# Mutating a nanobody against a YdhG-like protein

The target is a YdhG-like domain-containing protein, possibly just one domain of it.

Target sequence: MNMKANPEIDNFIQDLLFVDEDKGEIAISLTKLVLEIAPSAKEDIKYGGLVFVSDKRLFCGIFIRKNHISVEFDRGAEMQDPDNFLEGSGKNRRHLKIFQQEDIKNKKVEYYIKQSFKL

Its site combines a helical face with neighbouring strands and loops. The binder is a nanobody, numbered sequentially along its chain.

Starting nanobody: QVQLQESGGGLEQPGGSLRLSCATSGVISDKVLIGWYRQAPGKQRELVATFYGRKPPRYADFVEGRFTISRDNAKNTVYLQMNGLRPEDTAVYYCHARGYPDEDSPLQPYWGQGTQVTVSS

This is the structural model for those sequences.
Amino acid sequence: MNMKANPEIDNFIQDLLFVDEDKGEIAISLTKLVLEIAPSAKEDIKYGGLVFVSDKRLFCGIFIRKNHISVEFDRGAEMQDPDNFLEGSGKNRRHLKIFQQEDIKNKKVEYYIKQSFKL
Amino acid sequence: QVQLQESGGGLEQPGGSLRLSCATSGVISDKVLIGWYRQAPGKQRELVATFYGRKPPRYADFVEGRFTISRDNAKNTVYLQMNGLRPEDTAVYYCHARGYPDEDSPLQPYWGQGTQVTVSS
């Protein structure tokens, strides 16, 4: 029996590329980065976005917004944020807004994903 | 909440034709990706055809020009015209919609209940 890729994730990405190629490419880059950091994470579609779960904890989500992609962290309020890139005023959740591919490096998304994964 | 109701399935001979309809509970806008998936017994659900806005429709490779997706926005209805039917087209066909962000809305998928298409072998 062949193991198949999760077709709902593939469908989500292909639909996004069809609708908005730039956001689709950003979402692909972010997904690659999360899975490089957390190779054991389970990828899923929840709440209308891509979510990454480790040990029953949704530690990272990628949500497509009108003018940006939101990278969201369930316990962002506990993370170090020396450059003040994290946004959000809720009790626990924080996010990074990604407007273009270069923001992934410039807003140090890798640094925040690593922290969230280790919490 | 969007509701989707499929109709038009049935039994056909190889080479025959069917037209599937998907009635939607809301207005079909240029900001909704909408189309058709199918699921054969024991298989994963797979894309058949979809469109978004004024872009040309996207079709799965297996369609091979035999199916055409279209819409009637006045009736809030999407169609799948299926020609040259083959036994391999036997499946439950689902209407599918996904809102894409021109607004700060989640990309939540919506599925119909499905309509059976059976092509005799």

Initially, the nanobody's CDR1 and CDR2 loops rest on target helix residues Q14, D15, F18 and V19, while CDR3 reaches across to target F12, G48, I64 and R65. All structures and outcomes here are a model's predictions, with no experiment behind them. Each design mutates the running best nanobody and is compared with it.

## Design 1: R58K, Y100W and L107Y

With R58K, Y100W and L107Y, computed binding is essentially unchanged. In CDR2, lysine loses arginine's salt bridge to target D15 and its hydrogen bond to Q14. In CDR3, W100 adds contacts with target R65 and K66, while Y107 trades target F12 and G48 for L16 and a backbone bond to I64. Gains and losses may cancel, and the starting nanobody stays.

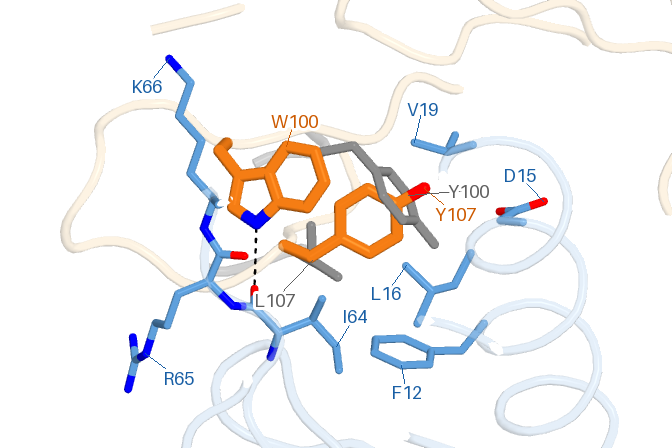
L107Y and Y100W near target F12, L16, I64 and R65, with old side chains gray, new ones orange and target residues blue. Throughout, dashed lines are the polar contacts of just the one model drawn; the text counts only contacts that most of the models share.

## Design 2: L107W and Q108M

L107W with Q108M outperforms the start in silico by a wide margin. Leucine packed against target F12 and I64; tryptophan also covers D15, L16 and V19, and its backbone hydrogen-bonds to I64 instead of G48. The broad indole ring plausibly fills the largely hydrophobic space between helix and strand. M108 only grazes the target, making W107 the likelier cause, though neither is tested alone. Both are carried forward.

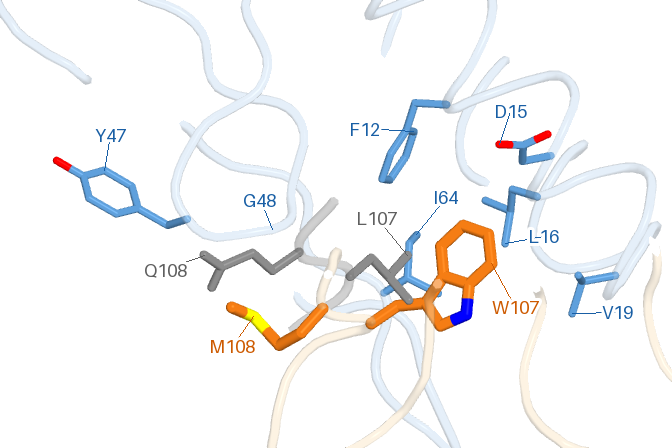
L107W and Q108M with target F12, L16, V19, G48 and I64.

## Design 3: Y52S, K55R and D104E

Y52S, K55R and D104E send computed binding sharply down. In CDR2, the small serine still touches target F18 but no longer reaches V19, and R55 keeps the hydrogen bond to F18's backbone without lysine's packing. E104 preserves a backbone bond to target R65. Thinner cover over the hydrophobic F18 and V19 probably explains the drop, and design 2 stands.

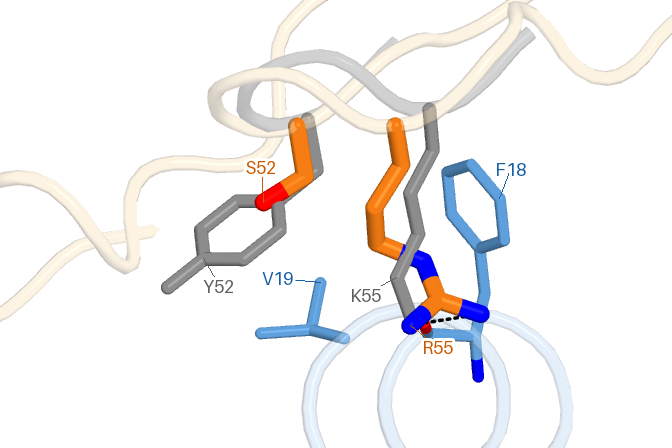
K55R and Y52S beside target F18 and V19.

## Design 4: R54S and E103D

R54S plus E103D makes the nanobody more likely to bind, by the model. Position 54 has no stable target contact either way. In CDR3, E103 hydrogen-bonded to target N67, whereas the shorter aspartate forms a salt bridge with target K66. That charge pairing may be the gain, although an indirect effect of S54 remains possible. This becomes the running best.

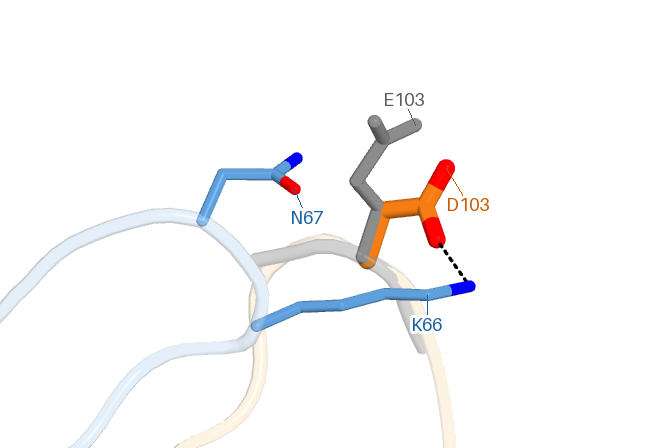
E103D with target K66 and N67.

## Design 5: I28D and P109S

I28D and P109S leave computed binding about level. Position 28 in CDR1 stays off the target, and serine gives up only proline's faint touch on target G48. Binder R98 gains a salt bridge to target D15 without evident benefit. Neither mutation is kept.

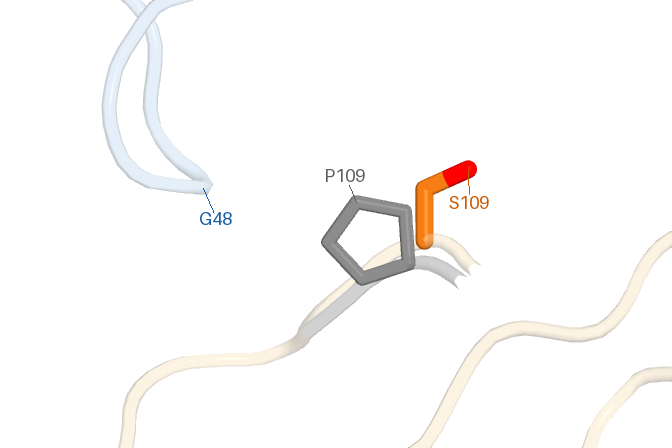
P109S near target G48.

## Design 6: S29L, D102S and P106R

Computed binding goes up with S29L, D102S and P106R. Proline packed on target F63 and R65. Arginine retains that packing, hydrogen-bonds to the backbone of target Y47 and forms a salt bridge with E72, which may offset its closeness to the target's positive R65. Binder R98 also gains a bond to target G48's backbone. Positions 29 and 102 make no lasting contact, so R106 is the likeliest contributor. All three join the running best.

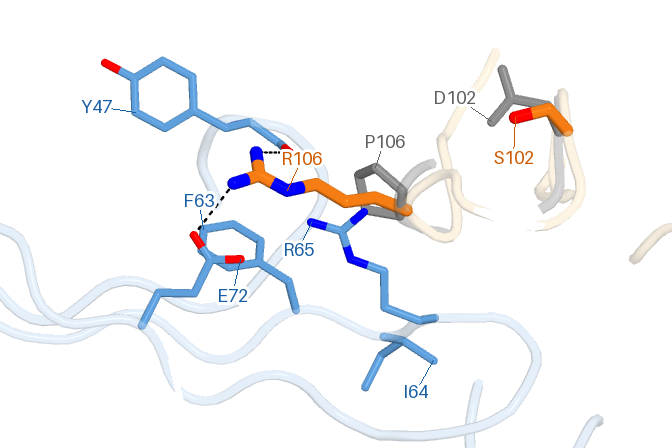
P106R and D102S with target Y47, F63, R65 and E72.

## Design 7: S105V and R106K

S105V with R106K underperforms heavily in silico. Position 105 merely brushes the target in either form. Lysine keeps the contacts with target Y47, F63 and R65 but loses the E72 salt bridge, suggesting that arginine's reach and forked tip matter beyond its charge. Valine could also strain the loop. Design 6 remains the running best.

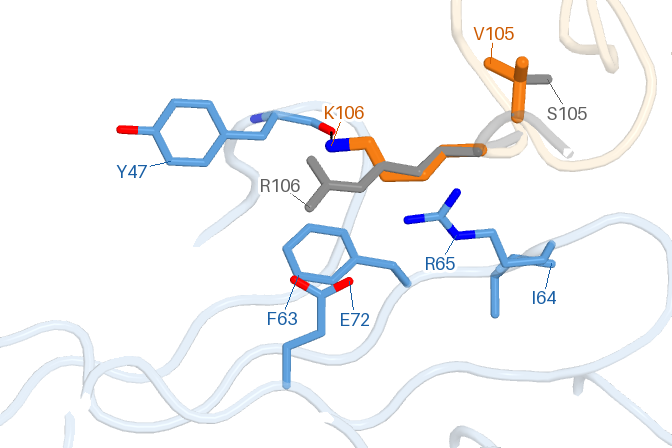
R106K and S105V with target Y47, F63, R65 and E72.

## Design 8: L33S, K55V and Y100E

By the model, L33S, K55V and Y100E make binding far less likely. S33 hydrogen-bonds to target D15 but abandons leucine's packing on F18 and V19, and V55 loses hold of F18. E100 forfeits tyrosine's hydrogen bonds to target K23 and the R65 backbone, along with its packing on R65 and K66. The pose shifts, plausibly because several supports vanish together. These mutations are dropped.

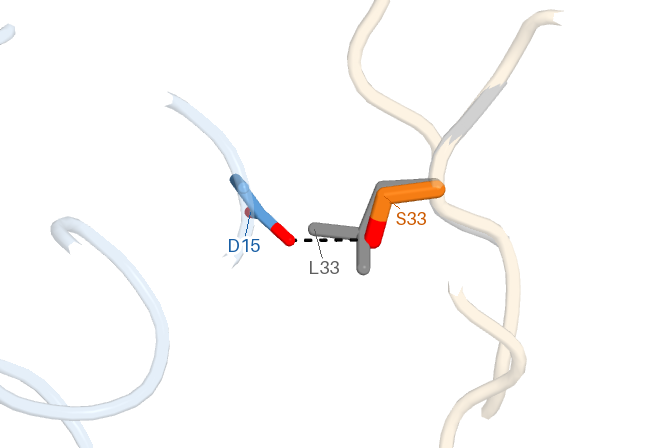
L33S near target D15, with the old binder laid onto the new pose.

## Design 9: F51I and Y100S

F51I and Y100S bring a large fall in computed binding. Position 51 only skims target F18 before and after, but serine at 100 loses all of tyrosine's contacts. Binder D103 and D104 also let go of target K66 and R65, so the aromatic ring may help seat this stretch of CDR3. The running best is unchanged.

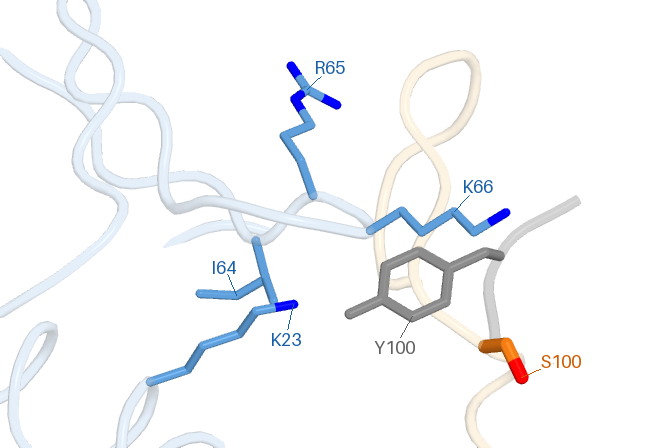
Y100S with target K23, I64, R65 and K66.

## Design 10: L33I, R58S and R98H

The combination of L33I, R58S and R98H strongly underperforms in silico. Isoleucine touches the same target residues as leucine. S58, however, loses the packing on target Q14 and F18 and the D15 salt bridge. H98 stays on target F12 but hydrogen-bonds to D15 instead of G48. Binder T50 also leaves target F18, so a looser hold on the helix is a reasonable explanation. None is kept.

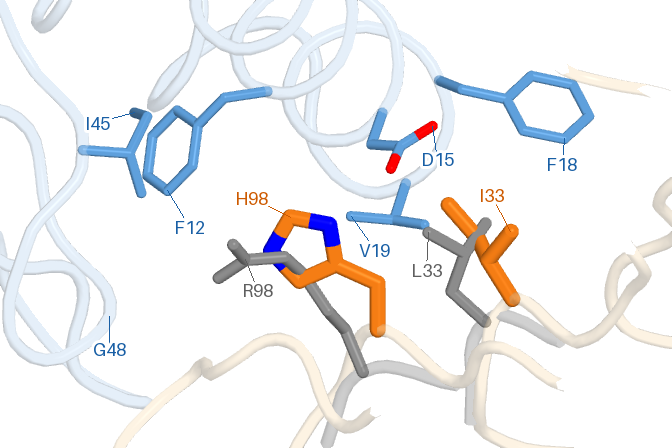
L33I and R98H with target F12, D15, F18, V19 and G48.

## Design 11: I34M, Y52V and R106P

With I34M, Y52V and R106P, computed binding goes down. Position 34 stays clear of the target, and valine still packs on target F18 and V19. Restoring proline at 106 removes the links to target Y47, F63 and E72, leaving packing on R65. This fits a useful role for arginine, and design 6 stays.

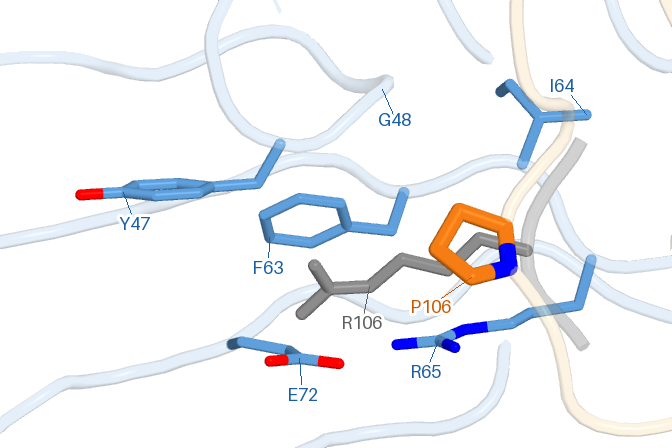
R106P with target Y47, F63, R65 and E72.

## Design 12: L29S, R106A and W107I

L29S, R106A and W107I leave the nanobody much less likely to bind, by the model. Position 29 remains out of contact. Alanine hardly reaches the target, and isoleucine retains only target I64 from tryptophan's broad footprint. Shrinking these neighbours probably unseats CDR3, consistent with a shift in pose. The mutations are discarded.

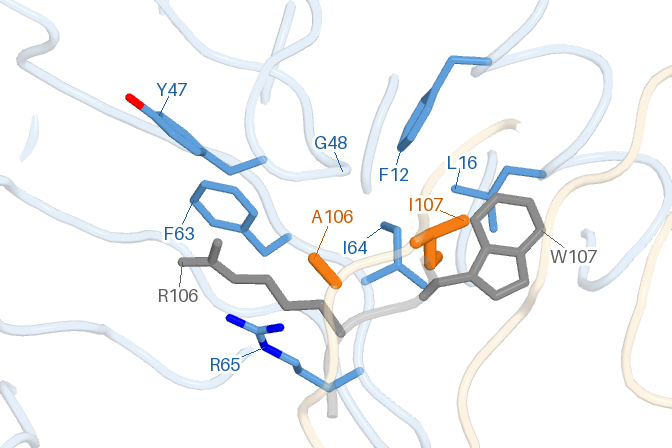
W107I and R106A with target F12, L16, Y47, F63 and I64.

## Design 13: F51V, Y52T and R58Q

Computed binding drops steeply with F51V, Y52T and R58Q. Position 51 remains marginal, T52 loses target V19, and neutral Q58 keeps F18 but loses Q14 and the D15 salt bridge. The pose moves, and new hydrogen bonds to target N11 and Q14 apparently cannot make up for CDR2's losses. Design 6 holds.

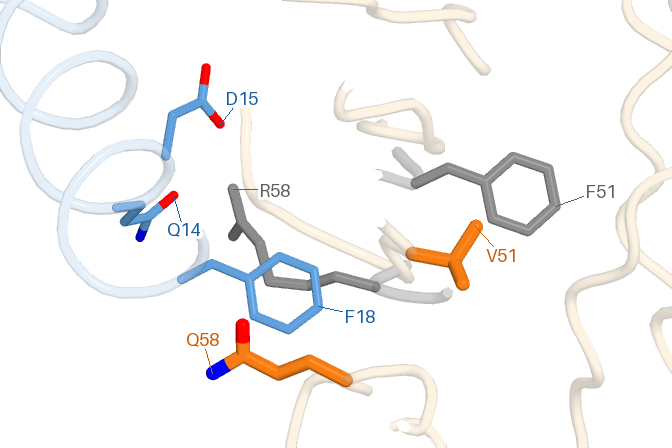
R58Q and F51V beside target Q14, D15 and F18.

## Design 14: L33G and T50E

L33G with T50E underperforms severely in silico. The model cannot place this nanobody with confidence, so its contacts are unknown. Both original residues packed on target F18. Glycine removes a side chain there and glutamate brings a negative charge near the ring and acidic D15, either of which could disrupt the fit. Neither is retained.

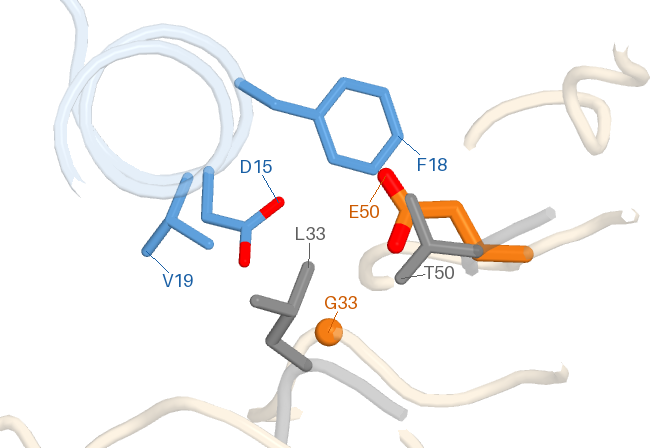
L33G and T50E with target D15, F18 and V19.

## Design 15: R58P and P109L

After R58P and P109L, binding is far less likely, by the model. L109 adds packing on target F12 and G48, although binder R98 leaves F12. P58 keeps target F18 but loses Q14 and D15, and binder T50 slips off F18. Proline lacks a backbone hydrogen-bond donor and may distort this part of CDR2. The running best stays.

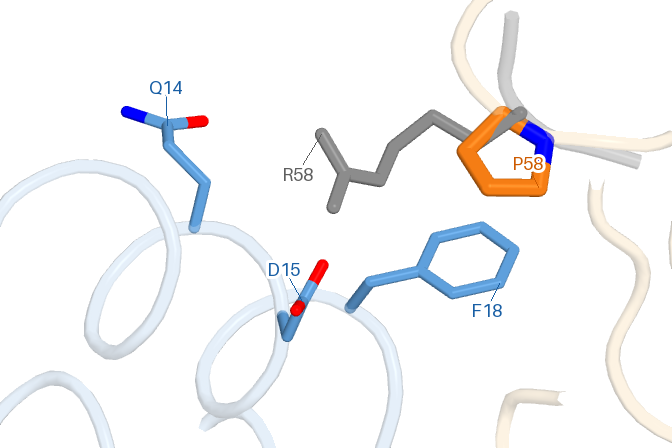
R58P beside target Q14, D15 and F18.

## Design 16: F51Q and Y52R

F51Q and Y52R lower computed binding greatly. No reliable pose emerges, so contacts cannot explain the result. Charged arginine may suit target F18 and V19 poorly, while replacing F51, which scarcely met the target, could disturb the nanobody's own packing. Both are dropped.

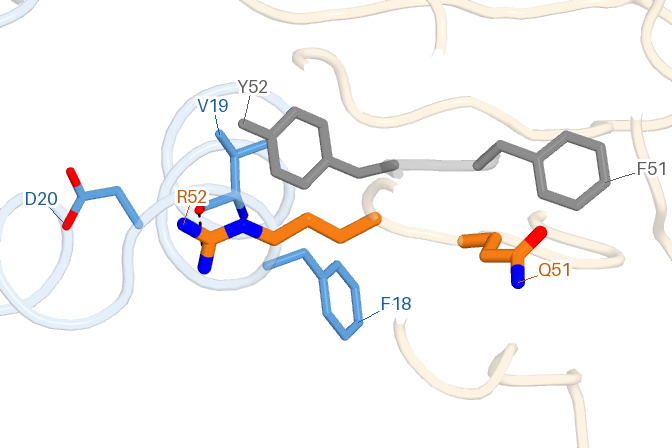
Y52R and F51Q near target F18, V19 and D20.

## Design 17: D103E, R106P and W107L

Together, D103E, R106P and W107L substantially underperform in silico. Glutamate keeps the salt bridge with target K66, but P106 packs only on target F63. L107 retains the backbone bond to target I64 while losing all of tryptophan's packing. The losses at 106 and 107 are the probable cause, and the mutations are not kept.

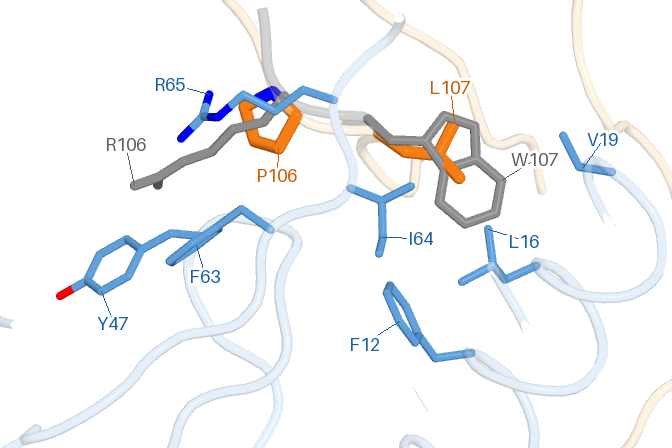
W107L and R106P with target F12, L16, F63, I64 and R65.

## The overall best design

Design 6 is the overall best and far outperforms the start in silico, with a confidently predicted interface. It carries S29L, R54S, D102S, E103D, P106R, L107W and Q108M.

Final nanobody: QVQLQESGGGLEQPGGSLRLSCATSGVILDKVLIGWYRQAPGKQRELVATFYGSKPPRYADFVEGRFTISRDNAKNTVYLQMNGLRPEDTAVYYCHARGYPSDDSRWMPYWGQGTQVTVSS

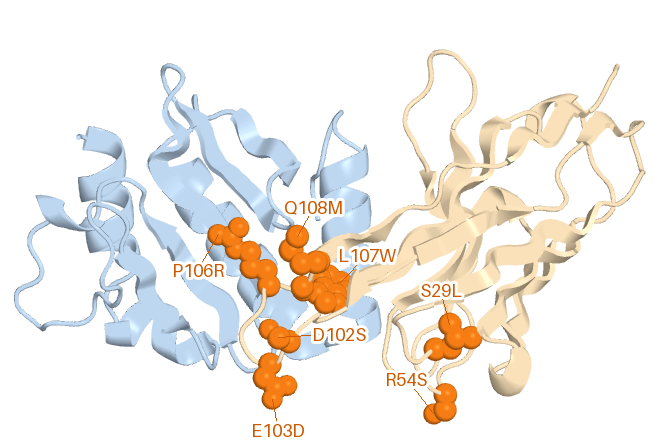
The whole final complex, with the target pale blue, the binder pale orange and side chains that differ from the start as orange spheres.

## What this target wants from a binder

Because mutations came in groups, individual preferences are inferences. In CDR3, the predictions favor tryptophan at 107, spanning target F12, L16, V19 and I64, and arginine at 106, reaching target E72. They also favor a large aromatic at 100 against target R65 and K66, and an acidic residue at 103 paired with K66.

Along the target helix, the predictions favor keeping binder L33, T50, Y52 and K55 packed around F18, with L33 and Y52 also covering V19. Position 58 appears to need a long, positive side chain: arginine pairs with target D15, and lysine is tolerated in one combination. Binder R98 links target F12 and G48, while framework residues Y37, Q44 and R45, never mutated, meet the start of the helix.

The predictions argue against shrinking 33, 100, 106 or 107, and against introducing charge at 50 or 52. Extra polar contacts with target D15 or N11 do not appear to repay lost packing.